Q: The target is a polymerase beta nucleotidyltransferase domain-containing protein.

Target sequence: MKVLGTGHVVELAELKERLKGVLLREGNVIYAVLFGSAARGEMRGDSDVDLAVKFRIKPDLIELGRLSAELESEVGFPVHIVDLDDAPPPLRYEIFKEGVVVMVRDETLLAEDKARAIMEFLDFKYHYDAMAKGMLEAIKRA

Starting minibinder sequence: MSKKELKYTKNAFKFFMLQMKHLADYAEYFVELAEKALDEDEAQKEAGADPEEMDETQEMILELAKSDLEEVADEMEELIKDVLDTIEKVLN

A: Every structure and binding verdict here comes from computation, not from experiment.

Q: Binder Phe15, in helix 1, touches target Leu61, Leu64 and Ile81. Is Phe15→Ile a predicted gain, loss or wash?

A: A gain, so this candidate becomes the current lead. Ile15 keeps only target Leu64, while binder Phe30 picks up target Tyr128 and binder Asp82 leaves target Leu61. A compact hydrophobic side chain may let the helix settle better.

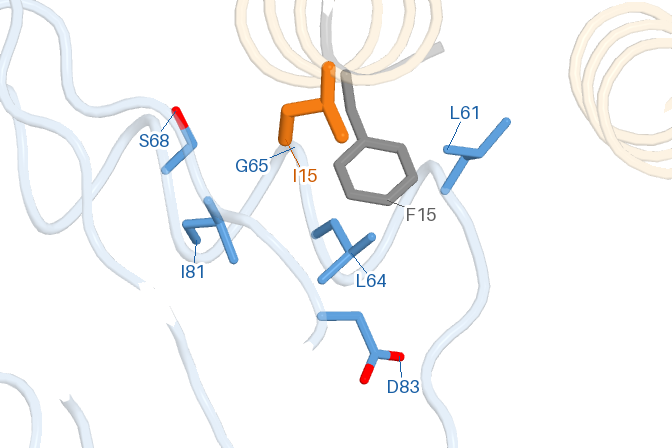
Phe15→Ile is shown with the old side chain gray, the new one orange and target residues, including Leu61, Leu64 and Ile81, blue. In every panel, a dashed line is a polar contact in that particular model; the text goes by what most predictions agree on, which may be fewer bonds.

Q: The binder's own Leu64, in helix 2, meets target His127, Tyr128 and Met131. How does Leu64→Trp rank against the current lead?

A: They look equivalent in the predictions. Tryptophan reaches the same residues, and binder Phe30 loses target Tyr128. The extra bulk seems to add nothing.

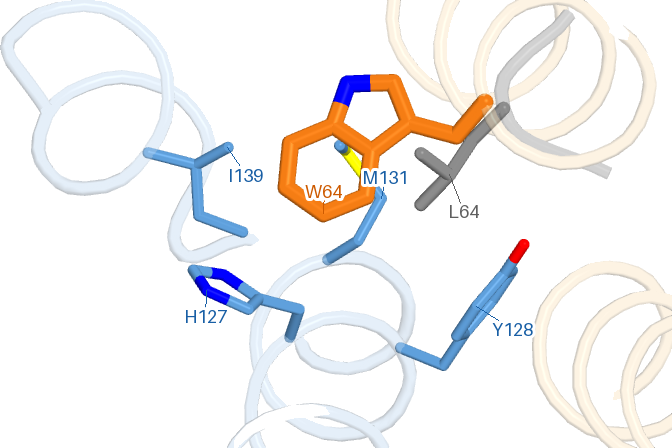
Binder Leu64→Trp is shown beside target His127, Tyr128 and Met131.

Q: I only have budget for improvements. Does His22→Ile qualify, where binder helix 1 rests against target Pro88 and Leu91?

A: It doesn't; predicted binding is flat. Isoleucine keeps those neighbors and adds target Val82, with small shifts elsewhere. Reaching more residues need not improve an interface.

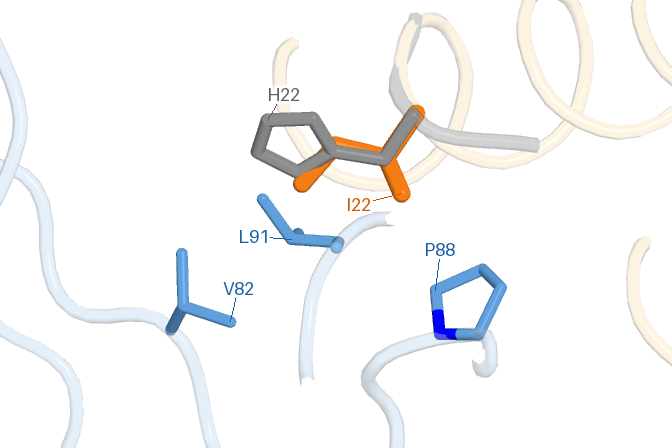
His22→Ile appears with target Val82, Pro88 and Leu91.

Q: Binder Ala12, in helix 1, lies against target Leu61 and Ile62. Quick check on Ala12→Leu: gain, loss or wash?

A: A large predicted loss. The candidate has no reliable placement on the target, so its contacts can't be read. Alanine probably fits a tight space where leucine would push the surfaces apart.

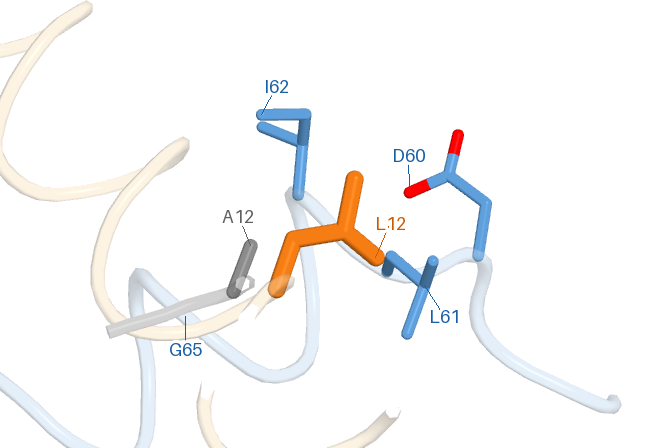
Ala12→Leu is laid onto the current lead's pose, near target Leu61, Ile62 and Gly65.

Q: Back to binder Leu64, against target His127, Tyr128 and Met131. Which is predicted to bind more strongly, Leu64→Phe or the current lead?

A: Neither. Phenylalanine retains only target Met131, and binder Phe30 again loses target Tyr128, suggesting that the lost contacts matter little.

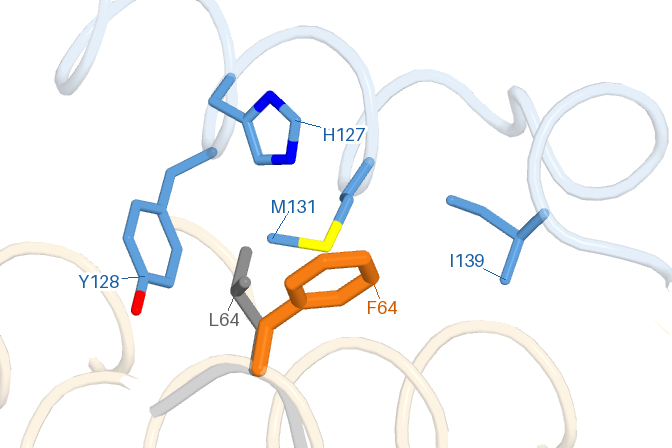
Binder Leu64→Phe is drawn with target His127, Tyr128 and Met131.

Q: Is His22→Met worth the budget, replacing the binder histidine that touches target Pro88 and Leu91?

A: No; predicted binding goes down. Methionine meets target Val82, Pro88 and Leu91, just as isoleucine does, so local contacts don't explain the difference. Binder Phe30 loses target Tyr128 and binder Leu33 loses target Lys125, which may reflect a shifted helix.

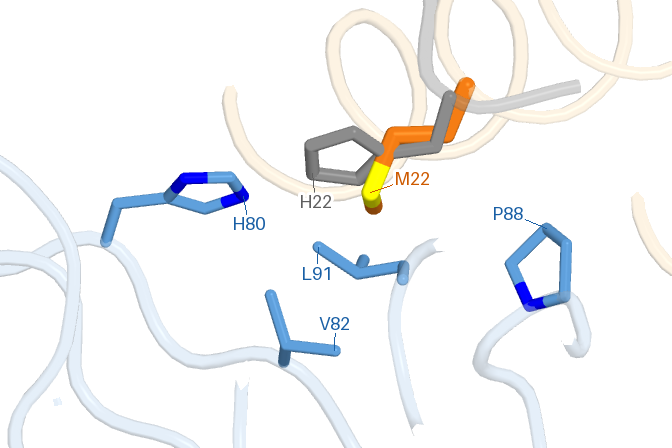
His22→Met is shown among target His80, Val82, Pro88 and Leu91.

Q: Binder Lys14, in helix 1, forms a salt bridge with target Asp48. Is Lys14→Ser a gain, loss or wash?

A: A predicted wash. Serine makes no lasting target contact, while binder Asn11 gains a hydrogen bond to target Glu72. That bond may compensate, or the bridge may be worth little, as is common where water competes for charges.

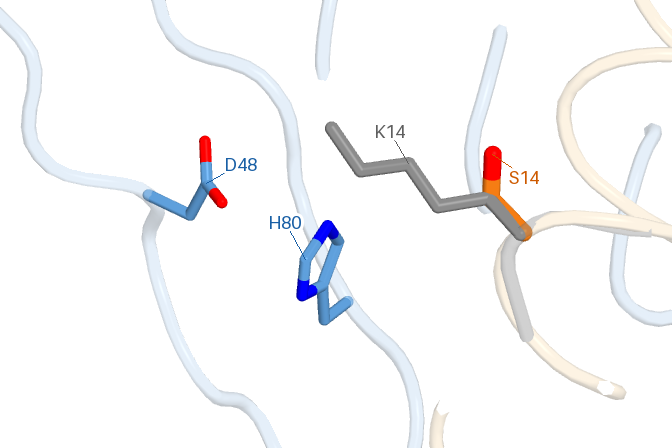
Lys14→Ser appears with target Asp48 and His80.

Q: Binder Leu33, in helix 1, contacts target Phe124, Lys125 and Tyr128. Where does Leu33→Glu rank?

A: Level with the current lead in predicted binding. Glutamate keeps only target Tyr128 and sits near the like-charged Asp129. Binder Tyr26 gains target Phe124, possibly offsetting that unfavorable pairing.

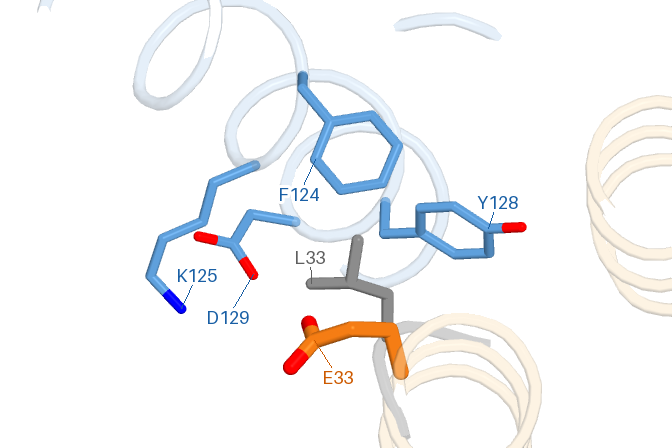
Leu33→Glu is drawn beside target Phe124, Lys125, Tyr128 and Asp129.

Q: Binder Tyr26, in helix 1, covers target Pro88, Pro89 and Pro90. Does Tyr26→Leu qualify as an improvement?

A: It doesn't; computed binding is unchanged. Leucine gives up target Pro89, and binder Phe30 loses target Tyr128. The remaining prolines appear to accept a nonpolar partner without an aromatic ring.

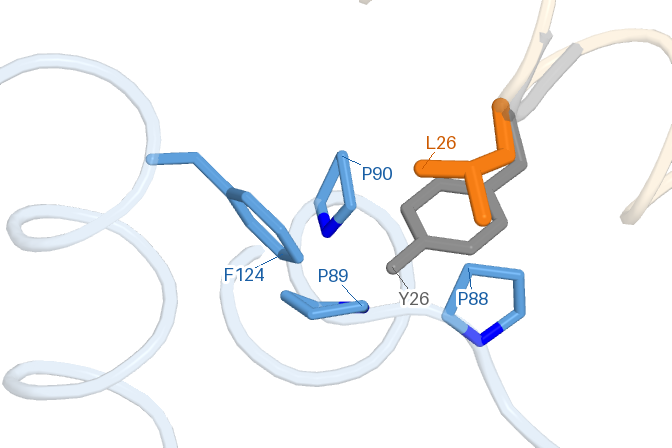
Tyr26→Leu is shown with target Pro88, Pro89 and Pro90.

Q: Binder Lys89, in helix 2, makes a salt bridge to target Asp60. Gain, loss or wash for Lys89→Arg?

A: A wash, as modelled. Arginine preserves the positive charge and the bridge, which probably explains the tie. Elsewhere, binder Glu40 approaches target Asp129, another acid.

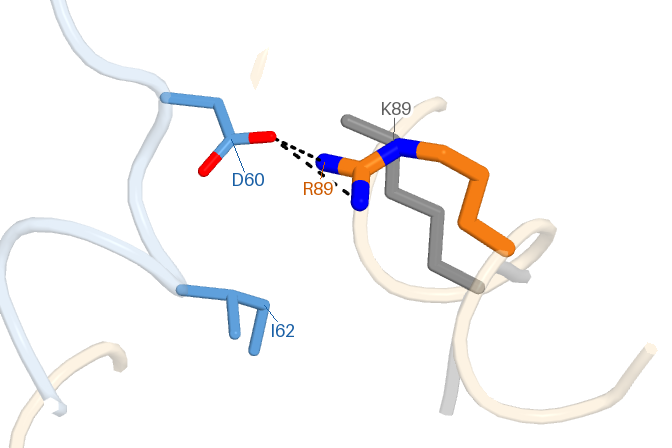
Lys89→Arg appears beside target Asp60 and Ile62.

Q: Lys89→Tyr replaces that same partner of target Asp60. Does this candidate or the current lead rank higher?

A: Neither; predicted binding is similar. Tyrosine trades the bridge for contact with target Ile62, while binder Gln19 and Asp82 settle against target Asp86 and Leu61, respectively. Packing may substitute for the charge pair.

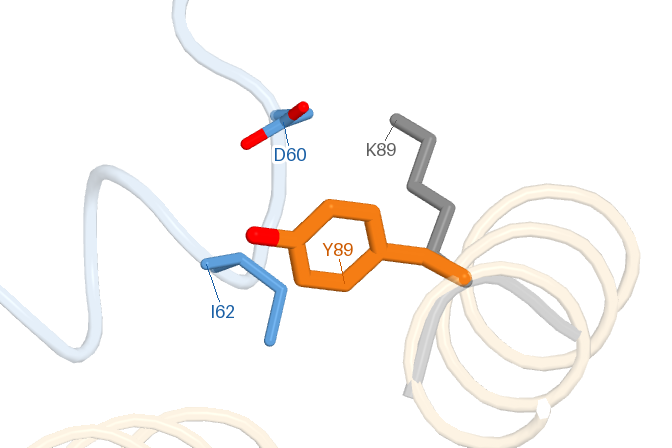
Lys89→Tyr is drawn with target Asp60 and Ile62.

Q: Does binder Leu64→Met, at the site touching target His127, Tyr128 and Met131, earn a place in the budget?

A: No; expected binding stays flat. Methionine keeps the same partners. With tryptophan and phenylalanine also tying, this position seems indifferent among large hydrophobic side chains.

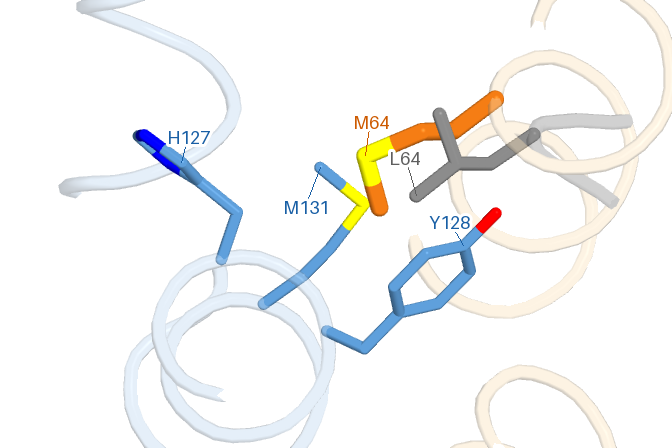
Binder Leu64→Met is shown near target His127, Tyr128 and Met131.

Q: Binder Leu18, in helix 1, leans on target His80. Quick check on Leu18→Ser: gain, loss or wash?

A: A computed wash. Serine still touches target His80 and adds a hydrogen bond to it, and binder Gln19 gains contact with target Asp86. Histidine offers both a ring face and polar nitrogens, so either partner may suit it.

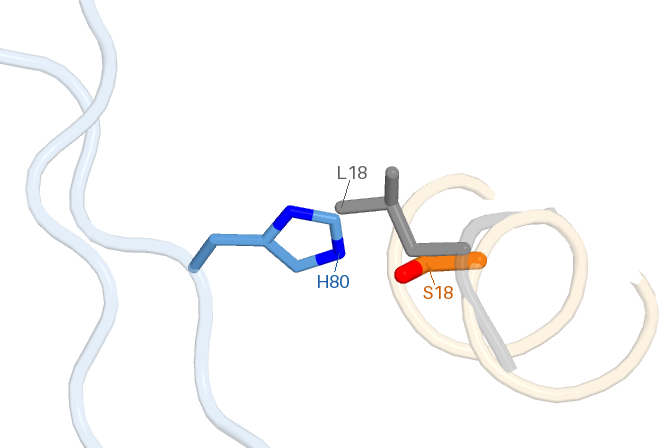
Leu18→Ser appears next to target His80.

Q: Binder Tyr29, in helix 1, meets target Pro90 and Phe121. How does Tyr29→Val compare with the current lead?

A: They are predicted to bind about equally. Valine leaves those residues and touches target Phe124, perhaps exchanging one nonpolar patch for another.

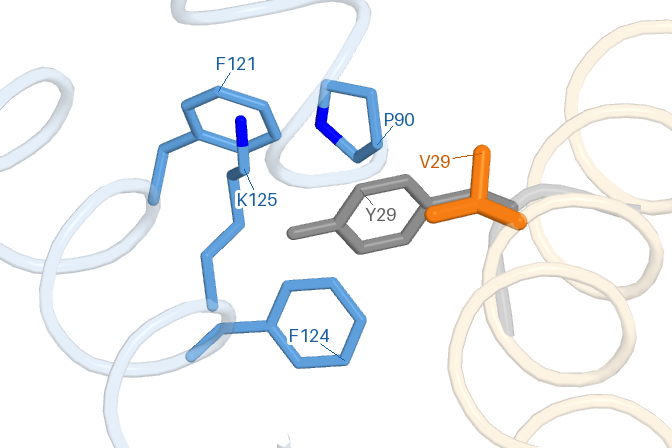
Tyr29→Val is drawn among target Pro90, Phe121 and Phe124.

Q: Would Tyr29→Leu qualify, replacing the same ring against target Pro90 and Phe121?

A: It wouldn't; modelled binding is flat. Leucine contacts target Pro90 and Phe124. Together with valine, it suggests that neither the ring nor the hydroxyl is essential here.

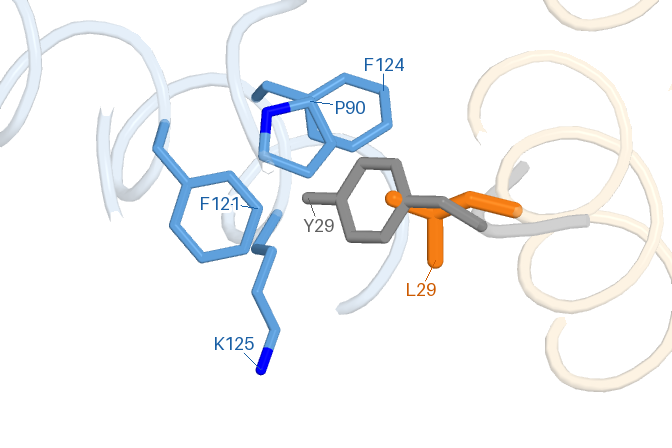
Tyr29→Leu is shown with target Pro90, Phe121 and Phe124.

Q: Returning to binder Leu33, against target Phe124, Lys125 and Tyr128, is Leu33→Met a gain, loss or wash?

A: A predicted wash. Methionine keeps target Lys125 and Tyr128 but loses Phe124. Glutamate also drops that contact and ties, so it appears dispensable at this position.

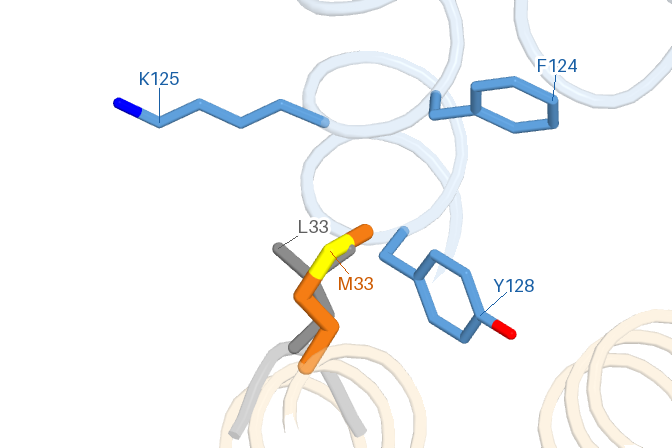
Leu33→Met appears with target Phe124, Lys125 and Tyr128.

Q: Binder Leu79, in helix 2, has no consistent contact with the target. Which ranks higher, Leu79→Arg or the current lead?

A: The candidate is predicted to bind more strongly and becomes the current lead, carrying Ile15 and Arg79. Arginine forms a salt bridge with target Asp86. Its length and positive charge probably let it use an acid that leucine cannot.

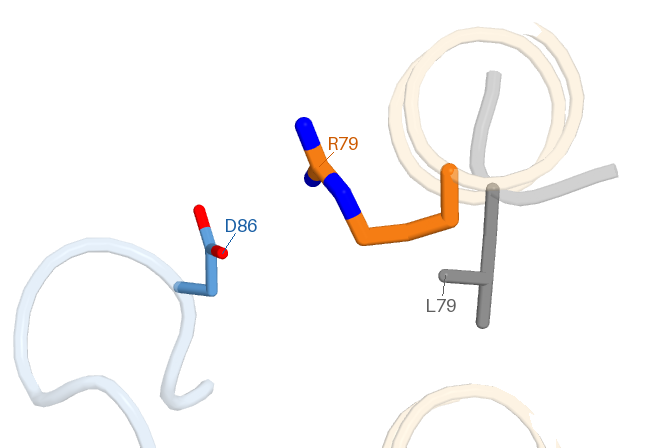
Leu79→Arg is drawn beside target Asp86.

Q: Binder Phe30, in helix 1, now touches target Phe124. Does Phe30→Ile merit the budget?

A: It does; predicted binding goes up, and the mutation joins the current lead. Ile30 keeps target Phe124. Binder Asn11 gains a hydrogen bond to the backbone of target Gly65, binder Ile15 and Leu23 reach target Leu61 and Pro88, respectively, and binder Val90 loses target Ile62. The smaller side chain may let helix 1 seat better along its length.

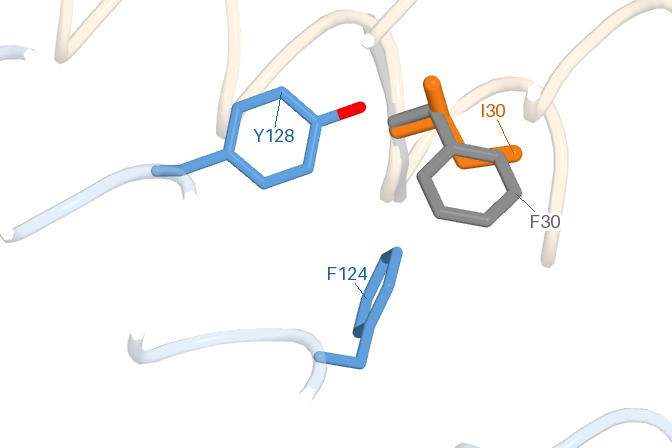
Phe30→Ile is shown with target Phe124 and Tyr128.

Q: Which design is best overall?

A: The one combining Phe15→Ile, Leu79→Arg and Phe30→Ile. Its predicted binding is far better than the starting design's, and its interface is modelled with confidence.

Final sequence: MSKKELKYTKNAFKIFMLQMKHLADYAEYIVELAEKALDEDEAQKEAGADPEEMDETQEMILELAKSDLEEVADEMEERIKDVLDTIEKVLN

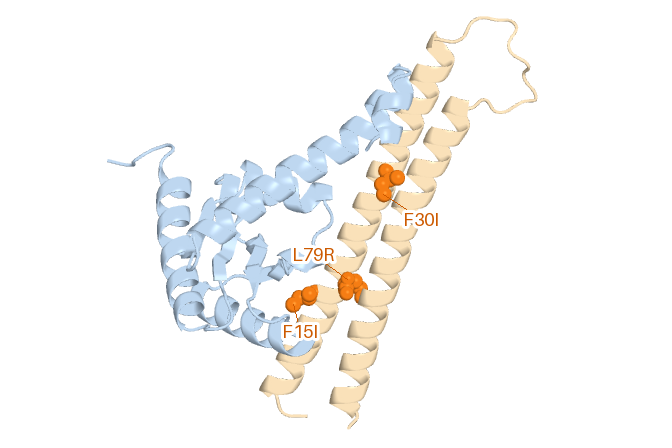
The whole final complex is shown with the target pale blue, the binder pale orange and side chains that differ from the start as orange spheres.

Q: What does this target want from a binder?

A: The predictions favor a closely fitting, largely nonpolar face on helix 1: small Ala12 against target Leu61 and Ile62, Ile15 against target Leu61 and Leu64, and Ile30 against target Phe124. At binder positions 15 and 30, they prefer compact, branched isoleucine to phenylalanine. On helix 2, they favor a positive Arg79 opposite target Asp86.

Binder positions 18, 26, 29, 33, 64 and 89 also line the interface but tolerate the replacements tried, as does position 14. Other contacts, such as binder Lys7 with target Glu72 and binder Asp68 with target Tyr128, are never mutated, so their worth is unknown. The predictions argue against methionine at binder position 22, where histidine or isoleucine serves, and most strongly against a side chain as bulky as leucine at position 12.